# Substitutions in a nanobody directed at a Micrococcales peroxiredoxin

The surface covered by the nanobody lay on a thioredoxin-dependent peroxiredoxin from Micrococcales. It centred on a short, alanine-rich helix, bordered by hydrophobic strand residues and by loops carrying aspartates and an arginine. All structures here were predicted, and every statement about binding was computed from them rather than measured.

Target sequence: MTRLAAGDLAPALSLDGTDGPVDLAALAGRRVVIYFFPKAFSPVCTDQVCSYRDELPAITAADALVYGVSPDPLDELSRFANQFDLGHALLSDPDATTAQRWGAWGPKTVNGQAMVGLLRSTFVVGPDGTVESADYEVDGRTDAAARLAGLSAR

Starting nanobody: QVQLVESGGGLVQPGGSLRLSCAASGFTFSDYSMTWVRQAPGKGPEWIATILDSGTIYYADSTKGRFTISRDNAKNTLYLQMTSLKPEDTALYYCARLPGYDRRDRGRIYRGPGTQVTVSS

Structure prediction before any mutation:
């Protein structure tokens, strides 16, 4: 899978979401933060979505939208979003086809075991549909703050 | 209730022109950015053009120079003027309202059912 770099045209993203379907093509004109996370309710993913919830007012003030994407089924993502009172939508990518298209799928080590799976990755897509940043080694606990810092430097 | 209804599609010969309309109701039209997207059978959605609430316009490269997006806020209507149509422009065309800045929108996208454009001899 080819990793994205700044300046690349963002690949297609059209997924069911907790607040209805989302199509990245329909969001052109707006800056969009898209973060891929492996599994709802896991500790690191929970910290990540709650950090985005807590930073959402500032990210919104910086004129950006936020979407989280995971392989979880939509009903699980809806329970996750409701339990933690998220203010942004979560999108379901159950066969990880979108993650693979975005290069957010590849070799990783989990508990000392080599495997292939979803890479915790965050992208910023600009209003013109191009990738402004791509981070394939995201720390879930600091991701939201890092995105806000990058948006504020603009 | 947010409603978007597209019209103006139909069968047209290559090289022809069509003007699509998107009638909006259930929200303050002038407060929202609007977009046109098309989807051909068996393909993913393709962005065409966006017009912001500010009036700023963005076009996809594939249709730049042939398609023109505009809006009439007094009539709550979004338009897409298409010229020099080609068979590869055959698709379902739909308009969508981009999410507002209100937290209660939660990034929600509203779209219409679409209008079919078929470019064929």
């Amino acid at each position: 899978m080819t990793r994205l770099a700044a300046g690349d045209l963002a690949p297609a993203l059209s997924l069911d979401g907790t607040d209805g379907p989302v199509d990245l093509a329909a969001l052109a004109g707006r800056r969009v933060v898209i973060y891929f996370f492996p599994k709802a309710f896991s500790p690191v993913c929970t910290d990540q979505v709650c950090s985005y919830r807590d930073e959402l007012p500032a990210i919104t003030a910086a004129d950006a939208l936020v979407y989280g994407v995971s392989p979880d089924p939509l009903d699980e993502l809806s329970r996750f979003a409701n339990q933690f009172d998220l203010g942004h939508a979560l999108l379901s990518d159950p066969d990880a086809t979108t993650a693979q298209r975005w290069g957010a799928w590849g070799p990783k080590t989990v508990n000392g075991q080599a495997m292939v799976g979803l890479l915790r990755s965050t992208f910023v897509v600009g209003p013109d549909g191009t990738v402004e940043s791509a981070d394939y080694e995201v720390d879930g606990r600091t991701d939201a703050a890092a995105r806000l810092a990058g948006l504020s430097a603009r | 209730q947010v409603q978007l209804v597209e019209s103006g599609g139909g069968l047209v010969q290559p090289g022809g022109s069509l003007r699509l309309s998107c009638a909006a109701s259930g929200f303050t039209f002038s407060d929202y950015s609007m977009t046109w997207v098309r989807q051909a059978p068996g393909k993913g959605p393709e962005w065409i053009a966006t017009i912001l609430d500010s009036g700023t316009i963005y076009y996809a490269d594939s249709t730049k120079g042939r398609f023109t997006i505009s809006r009439d806020n007094a009539k709550n209507t979004l338009y897409l003027q298409m010229t020099s149509l080609k068979p590869e422009d055959t698709a379902l065309y739909y308009c969508a309202r981009l999410p507002g800045y209100d937290r209660r929108d939660r990034g929600r996208i509203y779209r219409g059912p679409g209008t079919q454009v078929t470019v064929s001899s």

Residues are numbered sequentially along each chain, not by an antibody scheme. Initially, the binder's framework residues V37 and W47 rested on the target helix around A25, while CDR2 covered the target's A28 and G29. In CDR3, L98, P99 and I109 gathered around the target's L27. Each trial modified the current lead, meaning the best design up to that point, and was compared with it.

## 1. T35M

The first trial placed methionine at the binder's T35, a CDR1 residue that lay against the target's A26. Computed binding went down, and the starting design was retained. The variant had no reliably predicted pose, possibly because a long side chain could not fit so close to the helix.

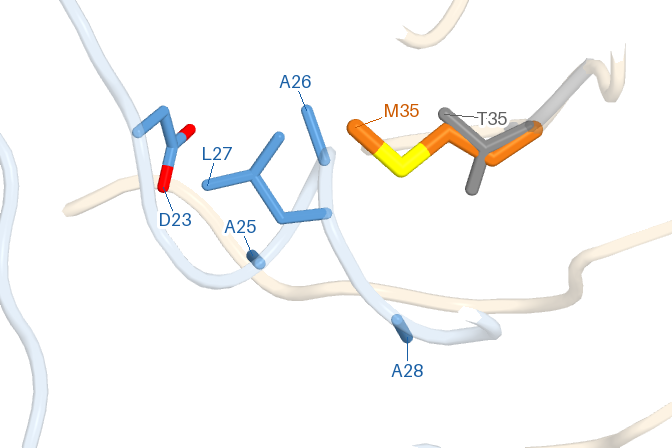
T35M overlaid on the earlier pose near target A25, A26 and L27, with the old side chain in gray, the new one in orange and target residues in blue. Only one of the repeated predictions is pictured each time, with dashes for its possible hydrogen bonds; the text counts only contacts that most of the models share.

## 2. T35F

The same threonine, facing the target's A26, was next exchanged for phenylalanine. This lowered computed binding and was discarded. The binder again could not be placed with confidence, suggesting that an aromatic ring found no more room than a flexible chain.

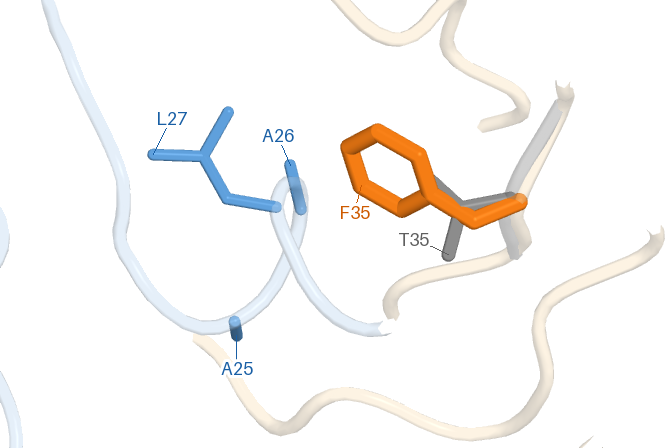
T35F superimposed on the earlier pose beside target A25, A26 and L27.

## 3. T50L/P99I

Leucine replaced the binder's T50, which touched the target's A28 and hydrogen-bonded to its backbone. Isoleucine replaced P99, which met the target's L27 and L65 and bonded through its own backbone to R30. Computed binding fell, and neither substitution was kept. No dependable pose emerged; losing either the threonine hydroxyl or the proline's constraint on CDR3 could have been responsible.

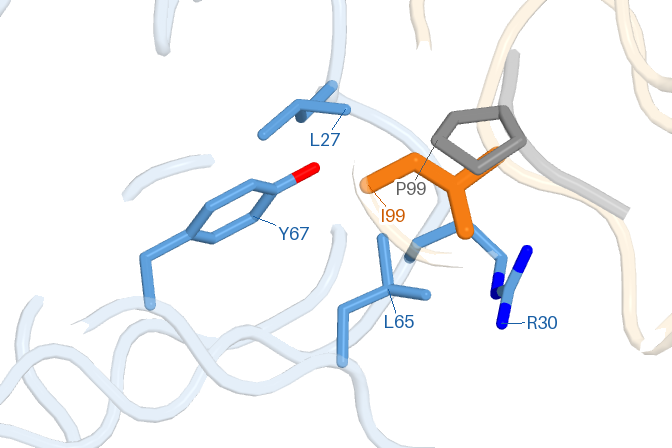
P99I overlaid on the earlier pose among target L27, R30, L65 and Y67.

## 4. P99L/G107D

Two CDR3 residues changed together: P99, which rested on the target's L27 and L65, and G107, whose backbone hydrogen-bonded to the target's Y67. The pair brought computed binding down, leaving the current lead unchanged. The complex was too uncertain to interpret, although proline and glycine both have unusual backbone preferences, and replacing either might have reshaped the loop.

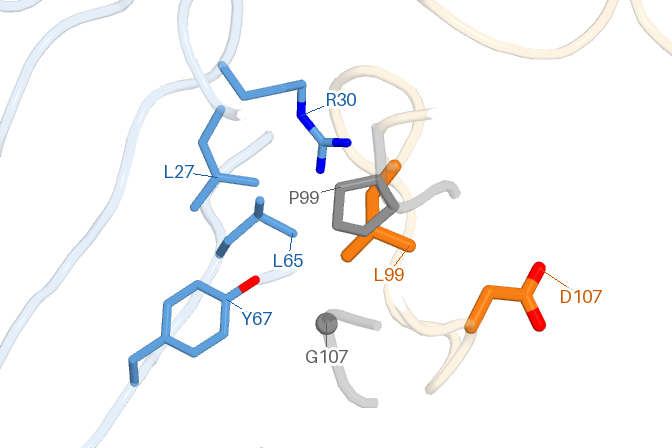
P99L/G107D placed on the earlier pose, with target L27, R30, L65 and Y67.

## 5. G100S

Serine was introduced at G100 in CDR3, where the glycine only grazed the target's R30. Computed binding went up sharply, and the variant became the current lead.

The serine itself made no consistent target contact, but its neighbour Y101 changed partners. That tyrosine left the target's R30 and D63, settled against L56 and L65, and hydrogen-bonded to the backbone of V66. Serine is less flexible than glycine, so it may have favoured a loop shape that brought the ring onto this more hydrophobic patch.

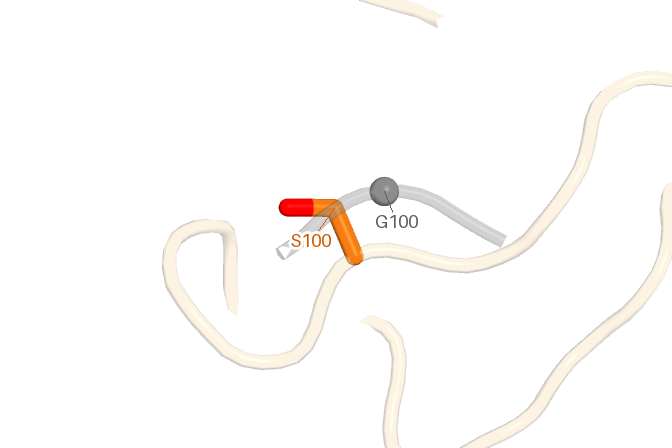
G100S, with no target residue near enough to be drawn.

## 6. L52E

In CDR2, L52 lay against the target's G29 and was changed to glutamate. A large drop in computed binding followed, and the substitution was set aside. The new carboxylate sat near the target's D63, making repulsion between like charges the likely cause.

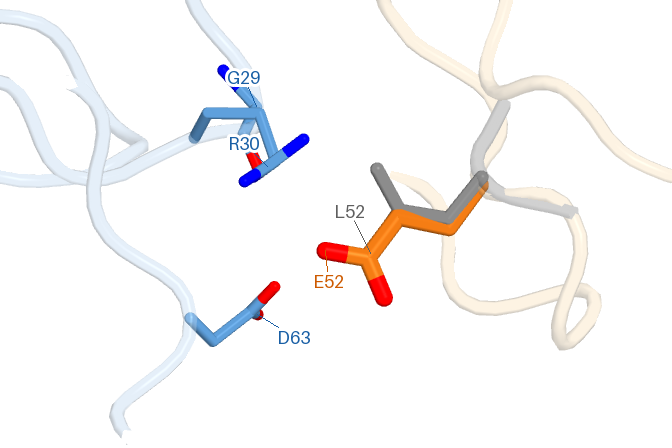
L52E beside target G29, R30 and D63.

## 7. T50Y

Tyrosine took the place of the binder's T50, which now touched the target's A28 and G29 and still bonded to the A28 backbone. Computed binding went far down, so threonine stayed. No confident placement was obtained. Although tyrosine also carries a hydroxyl, its ring probably held that group too far out and crowded the end of the helix.

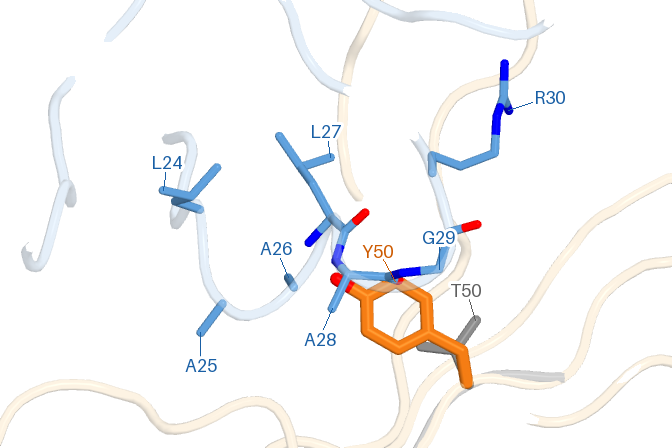
T50Y overlaid on the earlier pose along target residues L24 to R30.

## 8. L98G

This trial removed the side chain of L98 in CDR3, which contacted the target's L27 and R30. Computed binding dropped steeply, and the current lead stood. The variant's pose was uncertain, but glycine plausibly left a gap over the target's leucine and loosened the loop.

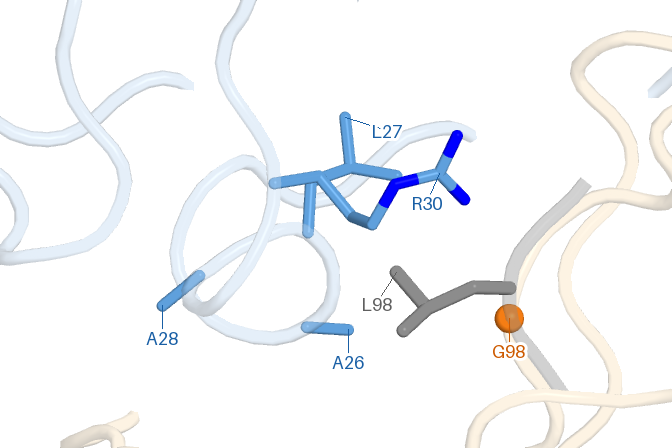
L98G near target A26, L27, A28 and R30.

## 9. A96R/R108F

The binder's A96, in slight contact with the target's A26, became arginine, while R108, lying against the target's D19, became phenylalanine. Together they sent computed binding far down, and both were dropped. The prediction gave no trustworthy pose. Crowding at position 96 and loss of a positive charge beside the target's aspartate were both possible explanations.

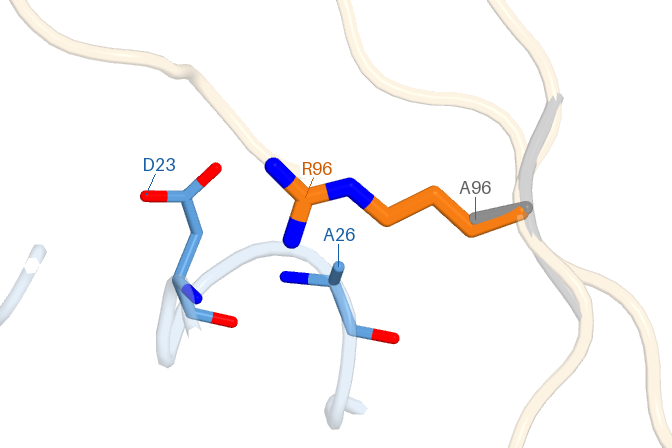
A96R superimposed on the earlier pose near target D23 and A26.

## 10. L52G/D105G

Glycine replaced both the binder's L52, which touched the target's G29, and its D105, which had no persistent target contact. Computed binding fell markedly, and the pair was not carried forward.

G52 no longer held a contact, G105 only brushed the target's D19 and G87, and the binder's R106 lost a salt bridge to D19. The cost could have come from reduced packing in CDR2, a more mobile CDR3, or both.

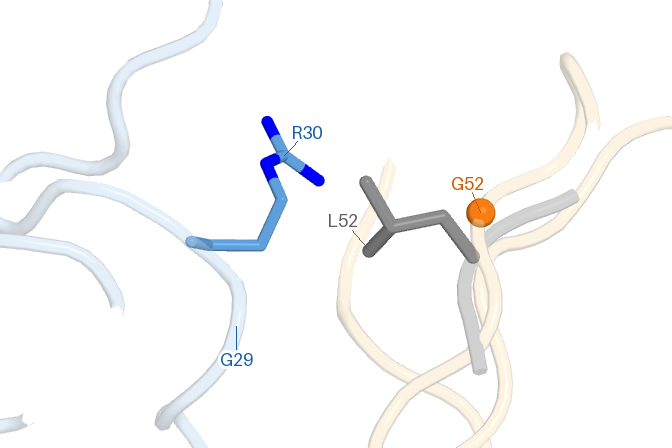
L52G beside target G29 and R30.

## 11. L52H/Y101N

Histidine replaced the binder's L52, next to the target's G29, and asparagine replaced Y101. The tyrosine had contacted the target's L56, T60, L65 and H88 and bonded to the V66 backbone. Computed binding went down by a wide margin, and the current lead was kept.

H52 preserved the contact with G29 and added a hydrogen bond to its backbone, whereas N101 retained only the target's T60. Lost aromatic packing therefore seemed the likelier cause, although neither substitution was tested alone.

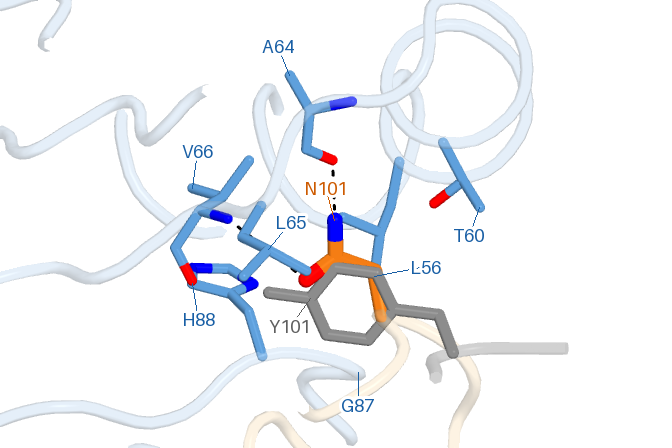
Y101N among target L56, T60, L65, V66 and H88.

## 12. L52K

The binder's L52, still resting on the target's G29, was changed to lysine. Computed binding rose, and K52 joined S100 in the current lead. The lysine formed a salt bridge with the target's D63. Given the opposite result with glutamate, this suggested that charge complementarity mattered here.

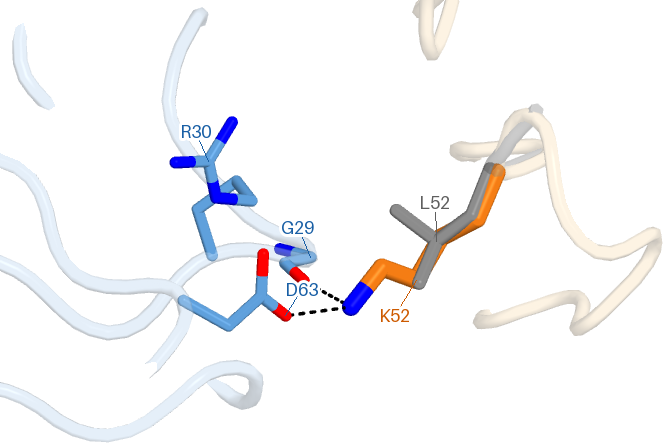
L52K with target G29, R30 and D63.

## 13. L98T/R106S

Threonine replaced the binder's L98, which met the target's L27 and R30. Serine replaced R106, which touched the target's D19, G87 and H88 and shared a backbone hydrogen bond with A89. Computed binding went up, and both substitutions entered the current lead.

T98 traded the leucine's packing for a hydrogen bond to the target's R30. S106 kept the bond to A89, lay against D19, H88 and A89, and gained hydrogen bonds to the G87 backbone and, through its own backbone, to D19. A small polar residue may have fitted these target loops more closely, but the gain could not be assigned to either substitution.

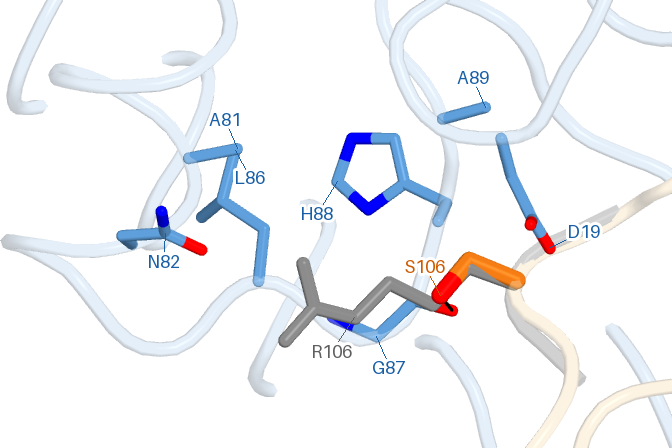
R106S near target D19, G87, H88 and A89.

## 14. T35V/G107N

The binder's T35, by now only skimming the target's A25, A26 and A28, became valine. G107, whose backbone bonded to the target's Y67, became asparagine. The result was a steep decline in computed binding, and neither was retained.

V35 rested on the target's A26, and N107 bonded to the G87 backbone in place of Y67. The binder's T98 also lost its bond to R30, and Y101 its contact with H88. These scattered changes suggested that CDR3 had shifted, perhaps to accommodate the asparagine, though valine could have contributed.

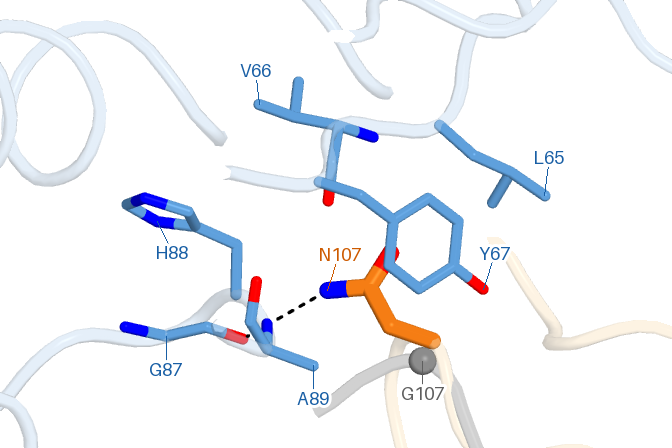
G107N among target L65, V66, Y67, G87, H88 and A89.

## 15. K52L/D105K

Leucine was restored at the binder's K52, which had bonded to the target's G29 backbone and paired with D63. Lysine simultaneously replaced D105, which sat near the like-charged D19 of the target. Computed binding went down heavily, leaving the current lead in place.

No reliable pose showed whether K105 could reach D19. Losing the salt bridge probably contributed, but earlier designs had docked with L52, so that loss seemed an incomplete explanation.

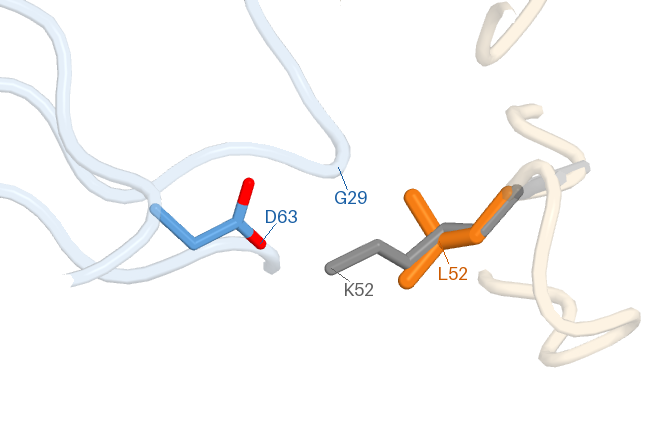
K52L overlaid on the earlier pose beside target G29 and D63.

## 16. S33G/T98L

In CDR1, S33 had no lasting target contact and became glycine, while the binder's T98, hydrogen-bonded to the target's R30, reverted to leucine. The combination raised computed binding and became the current lead.

L98 again lay against the target's L27 and R30, and G33 made no stable contact. Hydrophobic packing may have been worth more than the threonine's hydrogen bond, although an indirect effect of the glycine could not be excluded.

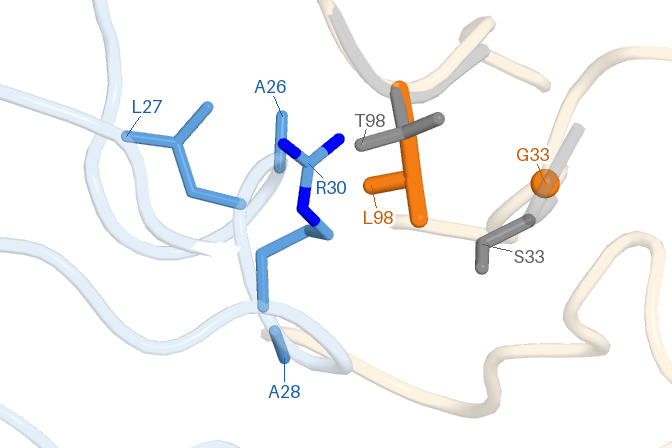
S33G/T98L with target A26, L27, A28 and R30.

## 17. P99M

Methionine replaced the binder's P99, which touched the target's L27 and L65 and made a backbone hydrogen bond to R30. Computed binding fell a long way, and proline was retained. The variant could not be positioned confidently. Like the isoleucine and leucine tried earlier in pairs, methionine was hydrophobic, so proline's compact shape and backbone constraint were probably what mattered.

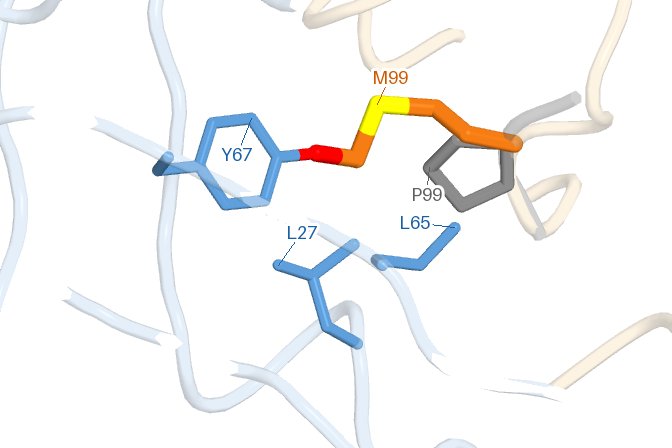
P99M placed on the earlier pose near target L27, L65 and Y67.

## The resulting design and the target's preferences

The best design came from trial 16 and differed from the start by S33G/L52K/G100S/R106S. Its computed binding was far above that of the starting nanobody, and its interface was predicted with confidence.

Final sequence: QVQLVESGGGLVQPGGSLRLSCAASGFTFSDYGMTWVRQAPGKGPEWIATIKDSGTIYYADSTKGRFTISRDNAKNTLYLQMTSLKPEDTALYYCARLPSYDRRDSGRIYRGPGTQVTVSS

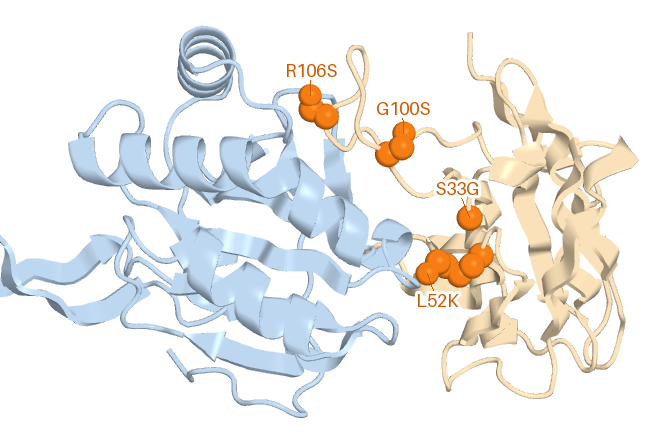
The whole final complex, with the target in pale blue, the binder in pale orange and side chains that differ from the start as orange spheres.

The predictions favoured a close fit over the target's short helix, provided by the binder's V37, W47 and I109, which were never varied, and by compact threonines at 35 and 50. Around the target's L27, they favoured leucine at binder position 98 and proline at 99. Serine at 100 appeared to help Y101 reach the target's L56 and L65, while lysine at 52 complemented the target's D63. The binder's small S106 and G107 supplied hydrogen bonds, although the benefit of S106, like that of G33, was never isolated.

The predictions disfavoured bulky side chains at binder positions 35 and 50, a negative charge at 52, removal of the side chain at 98 and replacement of P99. On the weaker evidence of paired substitutions, they also argued against shrinking Y101 or adding a side chain at G107.